Interviewer: The target is a Eubacteriales protein containing an RNA polymerase sigma-70 region 2 domain.

Its sequence: MKPPLKMLIEKYRNNLYTAAFNVCKNAQDAEDVVQDTFLQYWSQKKEFETEQHIRAWLLRVAINKAKNKNNTFFQAKRVPAGGLYGNPGLPVGGVVRIV

The starting nanobody: QVQLQESGGGLVQAGGSLRLSCVASGRIYDSDLMVWFRQAPGKERKFVAAIRDDETWYAESVKGRFTISRDNAKNTVHLQMNSLKPEDTAVYYCHSVNVPTQEHYWGKGTQVTVSS

Predicted complex (target, then binder):
Amino acid sequence: MKPPLKMLIEKYRNNLYTAAFNVCKNAQDAEDVVQDTFLQYWSQKKEFETEQHIRAWLLRVAINKAKNKNNTFFQAKRVPAGGLYGNPGLPVGGVVRIV
Amino acid sequence: QVQLQESGGGLVQAGGSLRLSCVASGRIYDSDLMVWFRQAPGKERKFVAAIRDDETWYAESVKGRFTISRDNAKNTVHLQMNSLKPEDTAVYYCHSVNVPTQEHYWGKGTQVTVSS
């Protein structure tokens, strides 16, 4: 199944934000995580059997992206982000945030 | 293999408008995810707008001011930017994803500078 992206954003944006913020403790990072999570959903080829599977996948990806924000924060040197789409080795132009 | 080329950037006063174009060297399909990102100096590349299957999505900071569109006959994606603010100053990148193959392509970027 593949519901319209607008419906998923309206339904799950706040849940994803809360989950991401609880991990990364930063409002702007959590907002960026939510946006990147929906972009990853939209870019991937997997179709889901139920909306509950979509919700679970969205939450898992958002939490993982929020964890990556923390890892970048705690490391002494710049590391490639896990990518906008969770793929290692994204094209040049990925930027790691430094506090 | 697809190459993307952005154009239409430049210097504009706040409140002005610009229209960015991204031309692909190969075919663009309705199922392709086409995205505009922007990157200000020293900042991460950030989502601006996206289109796939004629469904559009915008970052909240640009909603109501920017419009993404696609012309598959010309292999082109546009970003109409109205009511520009200094905060919109960045290099704007076109990005494409062939969803079935998971091939990702990036353009070289075009500079947009909005003066106050």

Where is the site?

Designer: Mostly on helices, around target Leu39, Trp42 and Ser43, flanked by loop residues Lys45 and Tyr85. Numbering is sequential along each chain, not an antibody scheme. Every structure and outcome here is computed, with nothing measured in a lab.

Interviewer: The starting nanobody is our working design. Is Val35→Ala with Glu55→Asp and His104→Asn an upgrade?

Designer: No, it's a large predicted downgrade. Ala35 in CDR1 loses target Leu39, and Asn104 in CDR3 loses target Tyr85. Asp55 in CDR2 still touches target Trp42 but lacks glutamate's hydrogen bonds to the Leu5 and Lys6 backbone. The smaller side chains may lack reach, though none can be blamed individually.

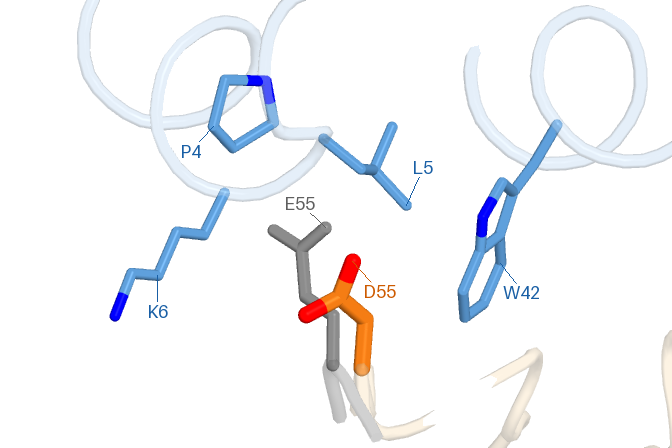
Glu55→Asp beside target Leu5, Lys6 and Trp42, with the old side chain gray, the new orange and target residues blue. The close-ups each come from a single predicted structure, whose polar contacts are dashed; the discussion ignores those that don't recur across predictions.

Interviewer: Give me a call on His95→Met: keep, cut, or indifferent?

Designer: Cut; predicted binding worsens. This CDR3 histidine rests against target Tyr85, whereas methionine finds no lasting partner. A flat ring probably suits the tyrosine better than a flexible chain.

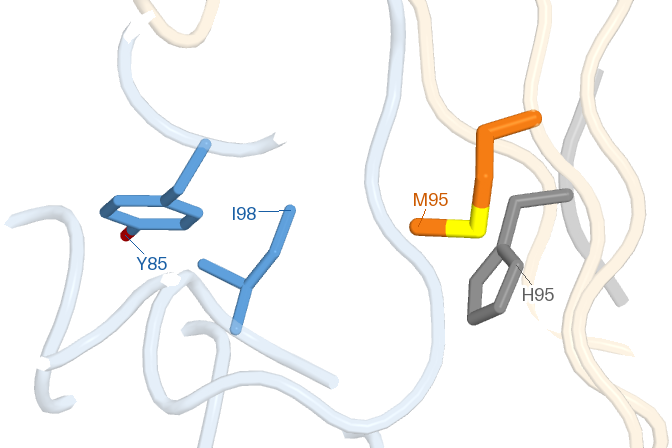
His95→Met near target Tyr85 and Ile98.

Interviewer: Describe the change in predicted affinity from Arg52→Ala.

Designer: It falls. Alanine in CDR2 still touches target Trp42 but gives up arginine's hydrogen bond to its backbone, and binder Trp57 loses Trp42 too. That apparently outweighs removing a positive charge near target Lys2.

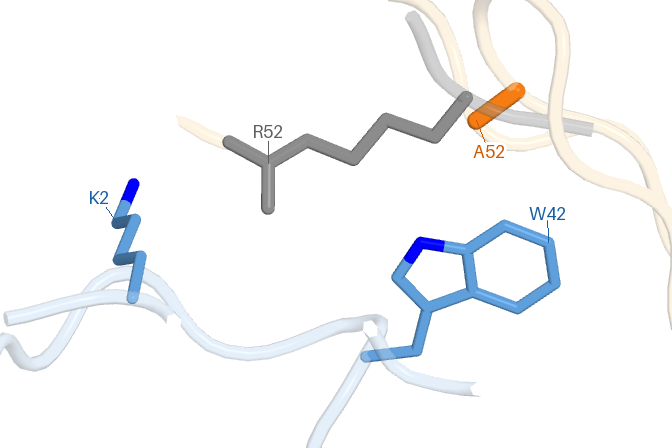
Arg52→Ala beside target Lys2 and Trp42.

Interviewer: Is Gln102→Leu an upgrade over the working design?

Designer: No, it's a steep predicted downgrade. This CDR3 glutamine hydrogen-bonds to the backbone of target Ser43. Leucine's side chain cannot, which may be why the mutant has no reliable placement.

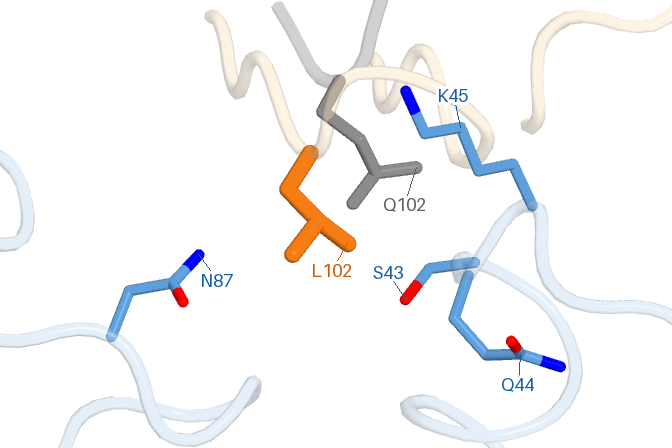
Gln102→Leu overlaid on the earlier pose, near target Ser43 and Lys45.

Interviewer: Keep, cut, or indifferent on Val99→Arg?

Designer: Cut; modelled binding worsens. Valine in CDR3 lies against target Ser43 and Lys45, while arginine retains only Lys45. A long, positive side chain may be a poor neighbour for that lysine.

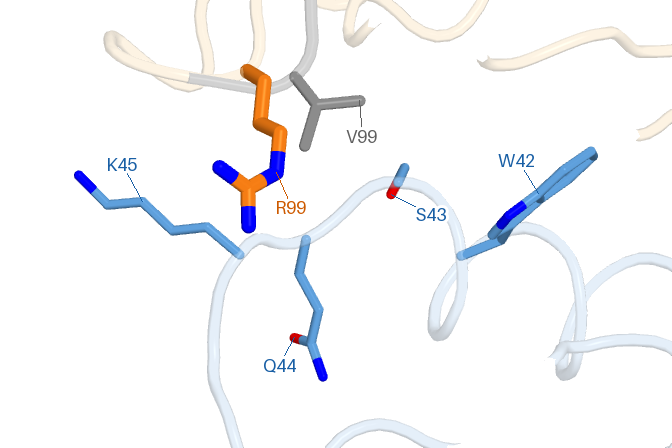
Val99→Arg beside target Ser43 and Lys45.

Interviewer: How does predicted affinity respond to Val99→Ile, Glu103→Asp and His104→Arg together?

Designer: It rises, and this mutant becomes the working design. Ile99 keeps target Ser43 and Lys45 while offering more nonpolar surface. Arg104 hydrogen-bonds to target Tyr85, where histidine simply packed, and binder position 103 has no consistent contact either way. The pose also shifts, so no single mutation earns the credit.

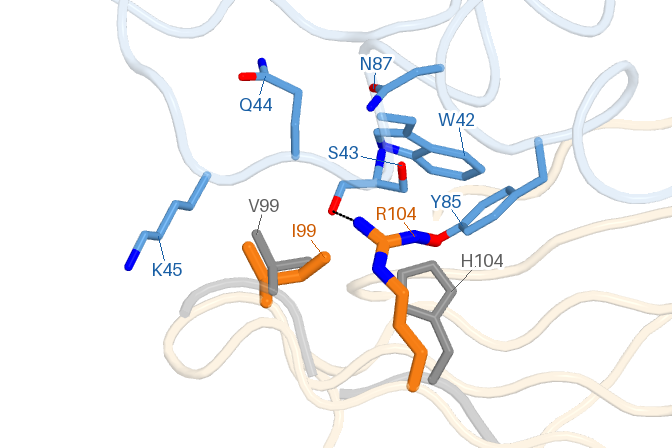
Val99→Ile and His104→Arg with target Ser43, Lys45 and Tyr85.

Interviewer: Is Arg52→Ala an upgrade on this new background?

Designer: No, it's a large predicted downgrade, and the binding pose is now uncertain. Losing the hydrogen bond to target Trp42's backbone is again a plausible cause.

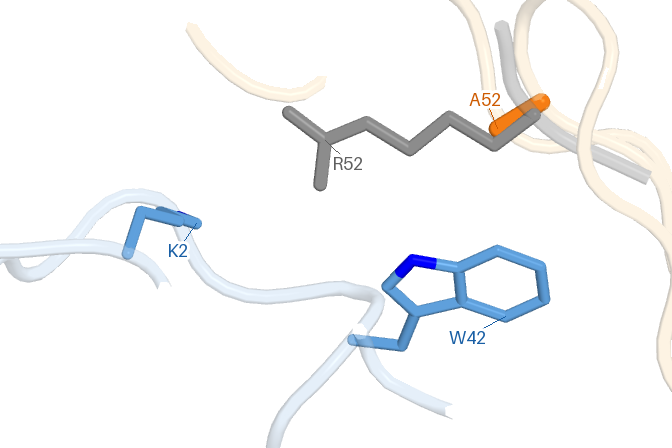
Arg52→Ala overlaid on the earlier pose, near target Lys2 and Trp42.

Interviewer: What's your call on Leu33→Ile?

Designer: Cut; predicted binding worsens. Both isomers sit against target Trp42 and Ser43 from CDR1, so the contacts don't explain it. Branching nearer the backbone may fit less comfortably.

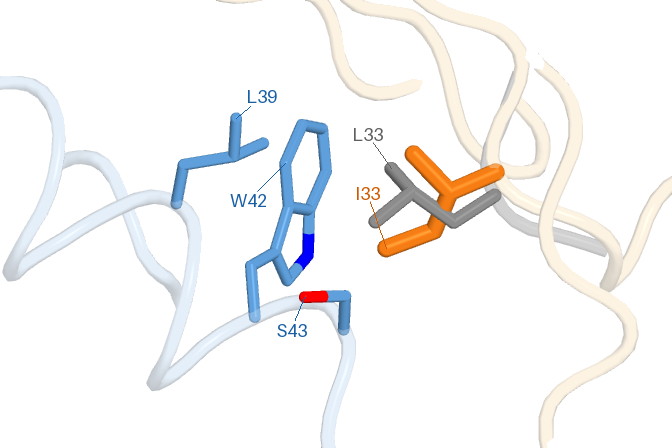
Leu33→Ile beside target Leu39, Trp42 and Ser43.

Interviewer: Describe what Trp57→Leu does.

Designer: Predicted affinity holds about steady, and the working design keeps tryptophan. That CDR2 side chain spans target Leu5, Ile9, Gln35, Phe38, Leu39 and Trp42, a largely hydrophobic patch. Leucine reaches only Leu5 and Trp42, but the pose shifts and binder Glu60 gains a backbone hydrogen bond with target Gln35, perhaps compensating.

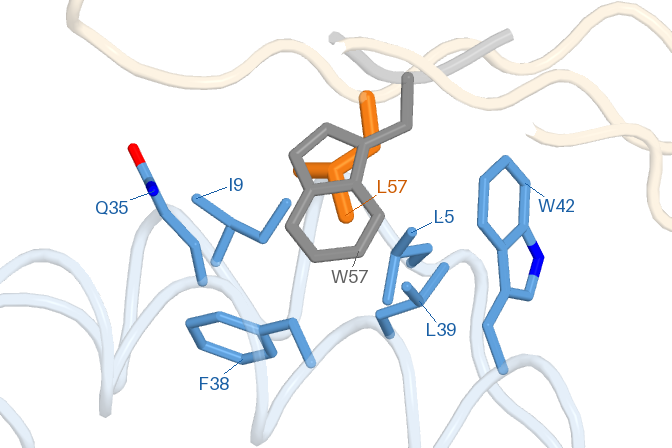
Trp57→Leu among target Leu5, Ile9, Phe38 and Trp42.

Interviewer: Is Leu33→Thr an upgrade?

Designer: No, it's a major predicted downgrade. Threonine only grazes target Trp42 and Ser43, where leucine sits in contact. Being smaller and more polar, it probably covers the tryptophan ring poorly.

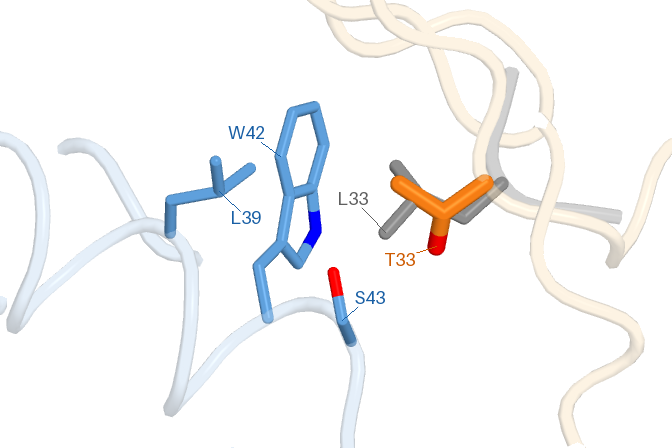
Leu33→Thr beside target Leu39, Trp42 and Ser43.

Interviewer: Keep, cut, or indifferent on Val35→Ile with Ile51→Thr and Glu55→Asn?

Designer: Cut; predicted binding worsens sharply, with no dependable pose. Beforehand, Val35 meets target Leu39, Ile51 in CDR2 brushes target Trp42, and Glu55 bonds to the target's Leu5 and Lys6 backbone. Shorter, neutral asparagine might miss those bonds, but the mutations' effects can't be separated.

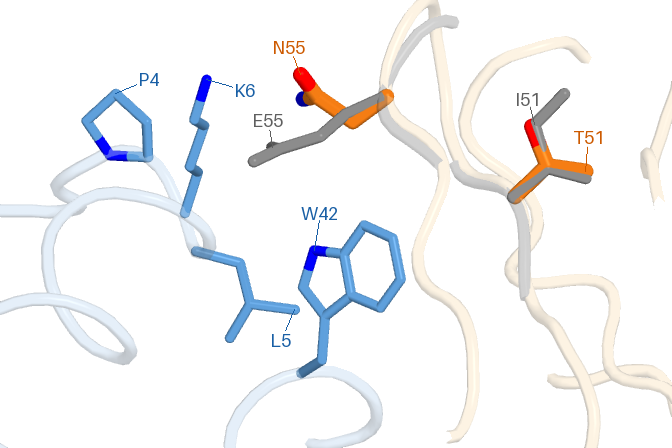
Glu55→Asn and Ile51→Thr overlaid on the earlier pose, near target Leu5, Lys6 and Trp42.

Interviewer: How does predicted affinity change with Gln102→Phe?

Designer: It falls steeply, and the mutant's placement is unclear. Glutamine here bonds to target Ser43's backbone and leans on Lys45. Phenylalanine adds bulk without the amide, which suggests that nonpolar surface cannot replace that bond.

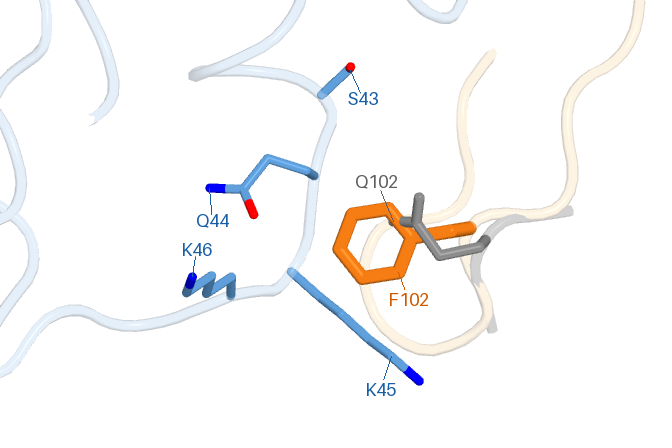
Gln102→Phe overlaid on the earlier pose, near target Ser43 and Lys45.

Interviewer: Is Arg52→Gly an upgrade?

Designer: No, it's a large predicted downgrade. Glycine loses the backbone hydrogen bond and scarcely reaches target Trp42, while binder Ile99 slips off target Ser43. Having no side chain may also loosen CDR2.

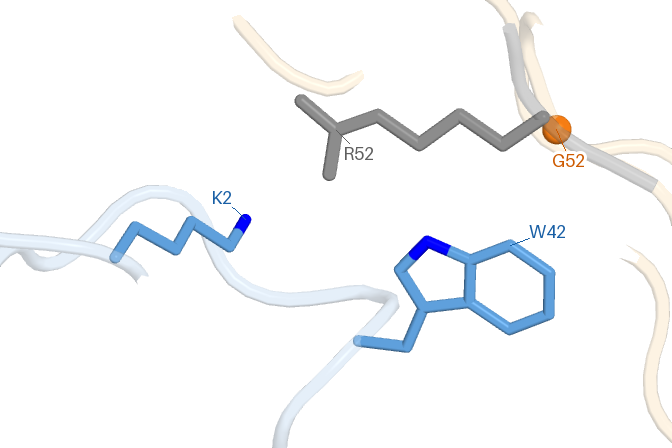
Arg52→Gly beside target Lys2 and Trp42.

Interviewer: Give me a call on Arg52→Glu, Glu55→Ile and Arg104→Tyr together.

Designer: Cut; modelled binding is much worse, and no trustworthy pose emerges. The original residues hydrogen-bond to the target's backbone at Trp42, Leu5 and Lys6, and to its Tyr85. All those bonds are put at risk, so the culprit is unclear.

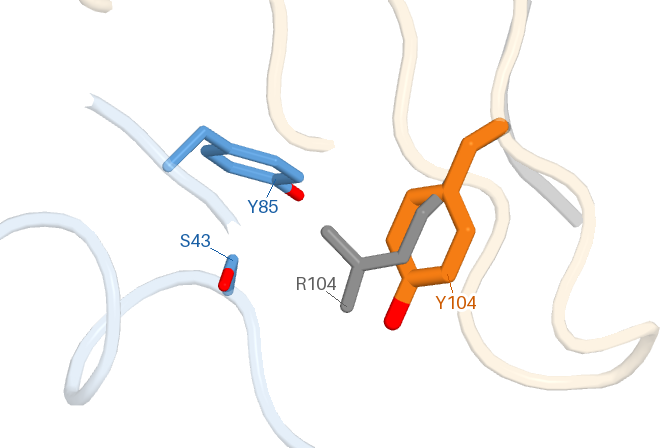
Arg104→Tyr overlaid on the earlier pose, near target Ser43 and Tyr85.

Interviewer: Describe the effect of Leu33→Glu with Arg52→Gln and Pro100→Glu.

Designer: Predicted affinity falls heavily, leaving the pose unresolved. Binder Leu33 and Arg52 normally rest on target Trp42, and Pro100 in CDR3 makes a backbone hydrogen bond with target Lys45. Burying a charge beside the tryptophan could be costly, though this mutant doesn't isolate that.

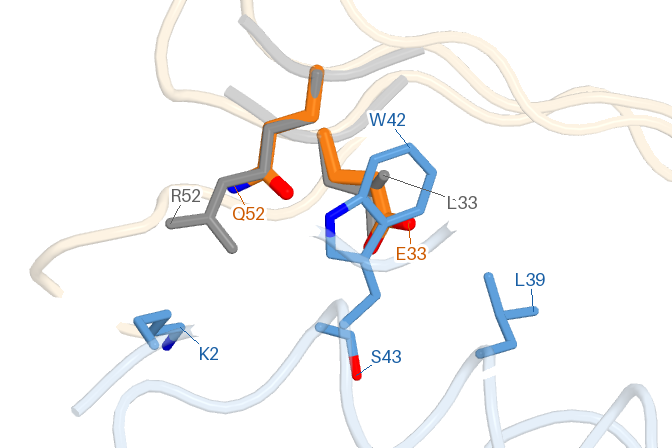
Leu33→Glu and Arg52→Gln overlaid on the earlier pose, near target Lys2, Trp42 and Ser43.

Interviewer: Is Val97→Glu an upgrade?

Designer: No, it's a severe predicted downgrade, without a settled pose. This CDR3 valine only skims target Ser43 and Tyr85, so lost contacts explain little. A carboxylate there might be shielded from water with no counter-charge.

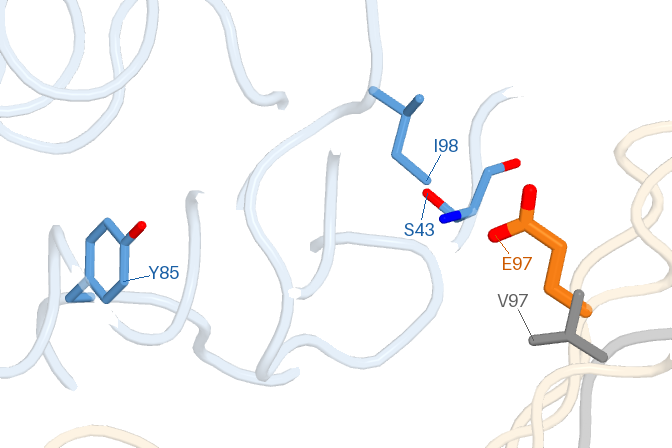
Val97→Glu near target Ser43, Tyr85 and Ile98.

Interviewer: Keep, cut, or indifferent on Gln102→Ile?

Designer: Cut; expected binding worsens greatly, and the mutant can't be placed with confidence. Like leucine and phenylalanine, isoleucine has no side-chain donor for target Ser43's backbone, pointing again to that hydrogen bond.

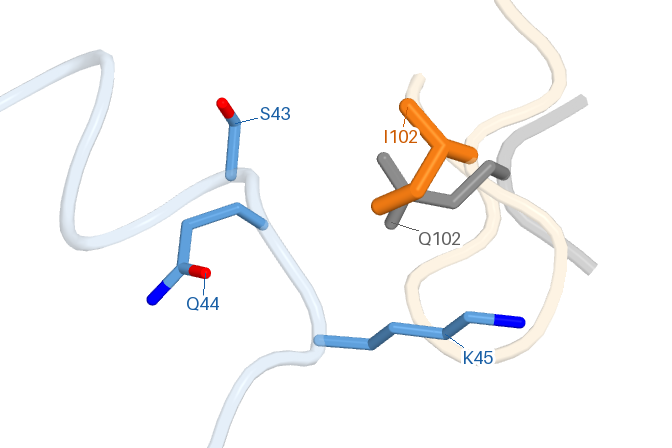
Gln102→Ile overlaid on the earlier pose, near target Ser43, Gln44 and Lys45.

Interviewer: Describe the change in predicted affinity from Trp57→Phe.

Designer: It rises, making this the working design. Phenylalanine keeps target Leu5, Ile9, Gln35, Phe38, Leu39 and Trp42. Binder Glu60 gains the backbone hydrogen bond with target Gln35, despite nearing like-charged Glu31. The leucine mutant has that bond too, so phenylalanine's advantage may be allowing it while still covering the whole patch.

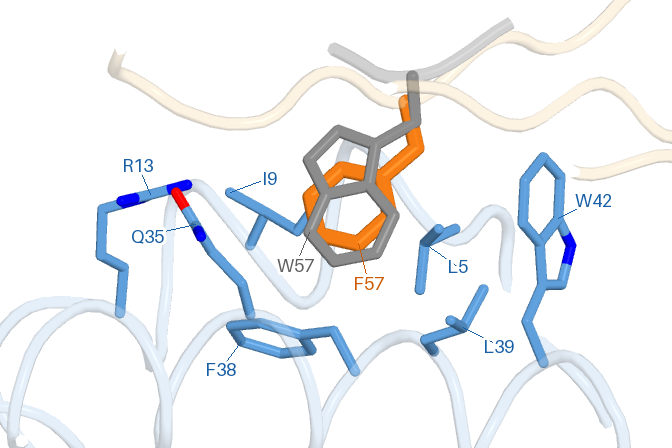
Trp57→Phe among target Leu5, Ile9, Gln35, Phe38, Leu39 and Trp42.

Interviewer: Is Arg52→Glu alone an upgrade?

Designer: No, it's a predicted downgrade. Glutamate removes the like-charge pairing with target Lys2 and still touches and hydrogen-bonds to Trp42. However, arginine's bond to that residue's backbone is gone, and binder Phe57 loses target Leu39. Geometry seems to matter more than charge matching here.

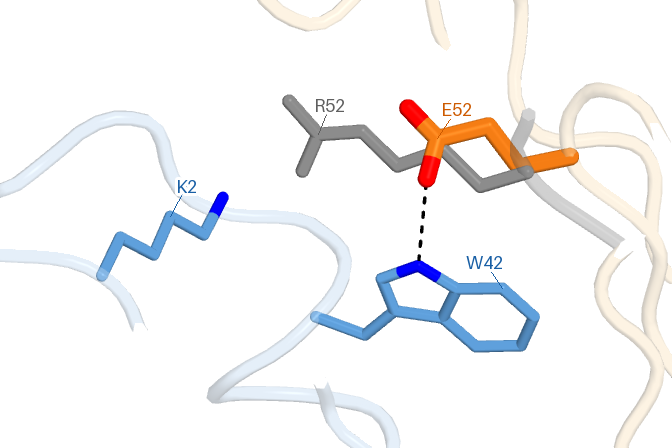
Arg52→Glu beside target Lys2 and Trp42.

Interviewer: Which design comes out best overall?

Designer: The one carrying Trp57→Phe, Val99→Ile, Glu103→Asp and His104→Arg. Its predicted binding is far better than the start's, and its interface is confidently modelled.

Its sequence: QVQLQESGGGLVQAGGSLRLSCVASGRIYDSDLMVWFRQAPGKERKFVAAIRDDETFYAESVKGRFTISRDNAKNTVHLQMNSLKPEDTAVYYCHSVNIPTQDRYWGKGTQVTVSS

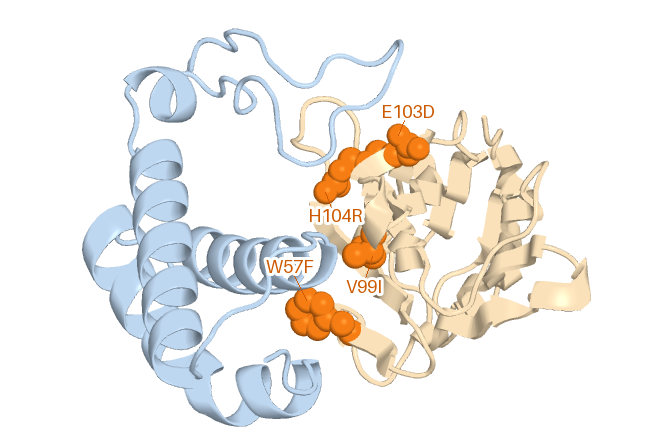
The final complex, with the target pale blue, the binder pale orange and side chains differing from the start as orange spheres.

Interviewer: What does this target want from a binder?

Designer: The predictions favor well-fitted nonpolar cover around target Trp42 and Leu39. On the binder, that means leucine at 33 and a compact aromatic, phenylalanine, at 57, supported by Val35, Phe37, Phe47 and Ala50.

They also favor polar side chains that reach the target's backbone: Arg52 to Trp42, Gln102 to Ser43 and probably Glu55 to Leu5 and Lys6, although Glu55 never changes alone. Binder His95 suits target Tyr85, and a branched hydrophobic residue at 99 suits target Ser43 and Lys45. Binder Ile99, Asp103 and Arg104 are supported only as a set, and Arg104's hydrogen bond isn't among the final contacts. Framework Glu44, Lys46 and Glu60 form salt bridges with target Lys69, Asp32 and Arg13 respectively, though no mutant tests their worth.

The predictions argue against hydrophobic replacements at binder position 102, shrinking or reversing the charge at 52, isoleucine or threonine at 33, glutamate at 97 and arginine at 99.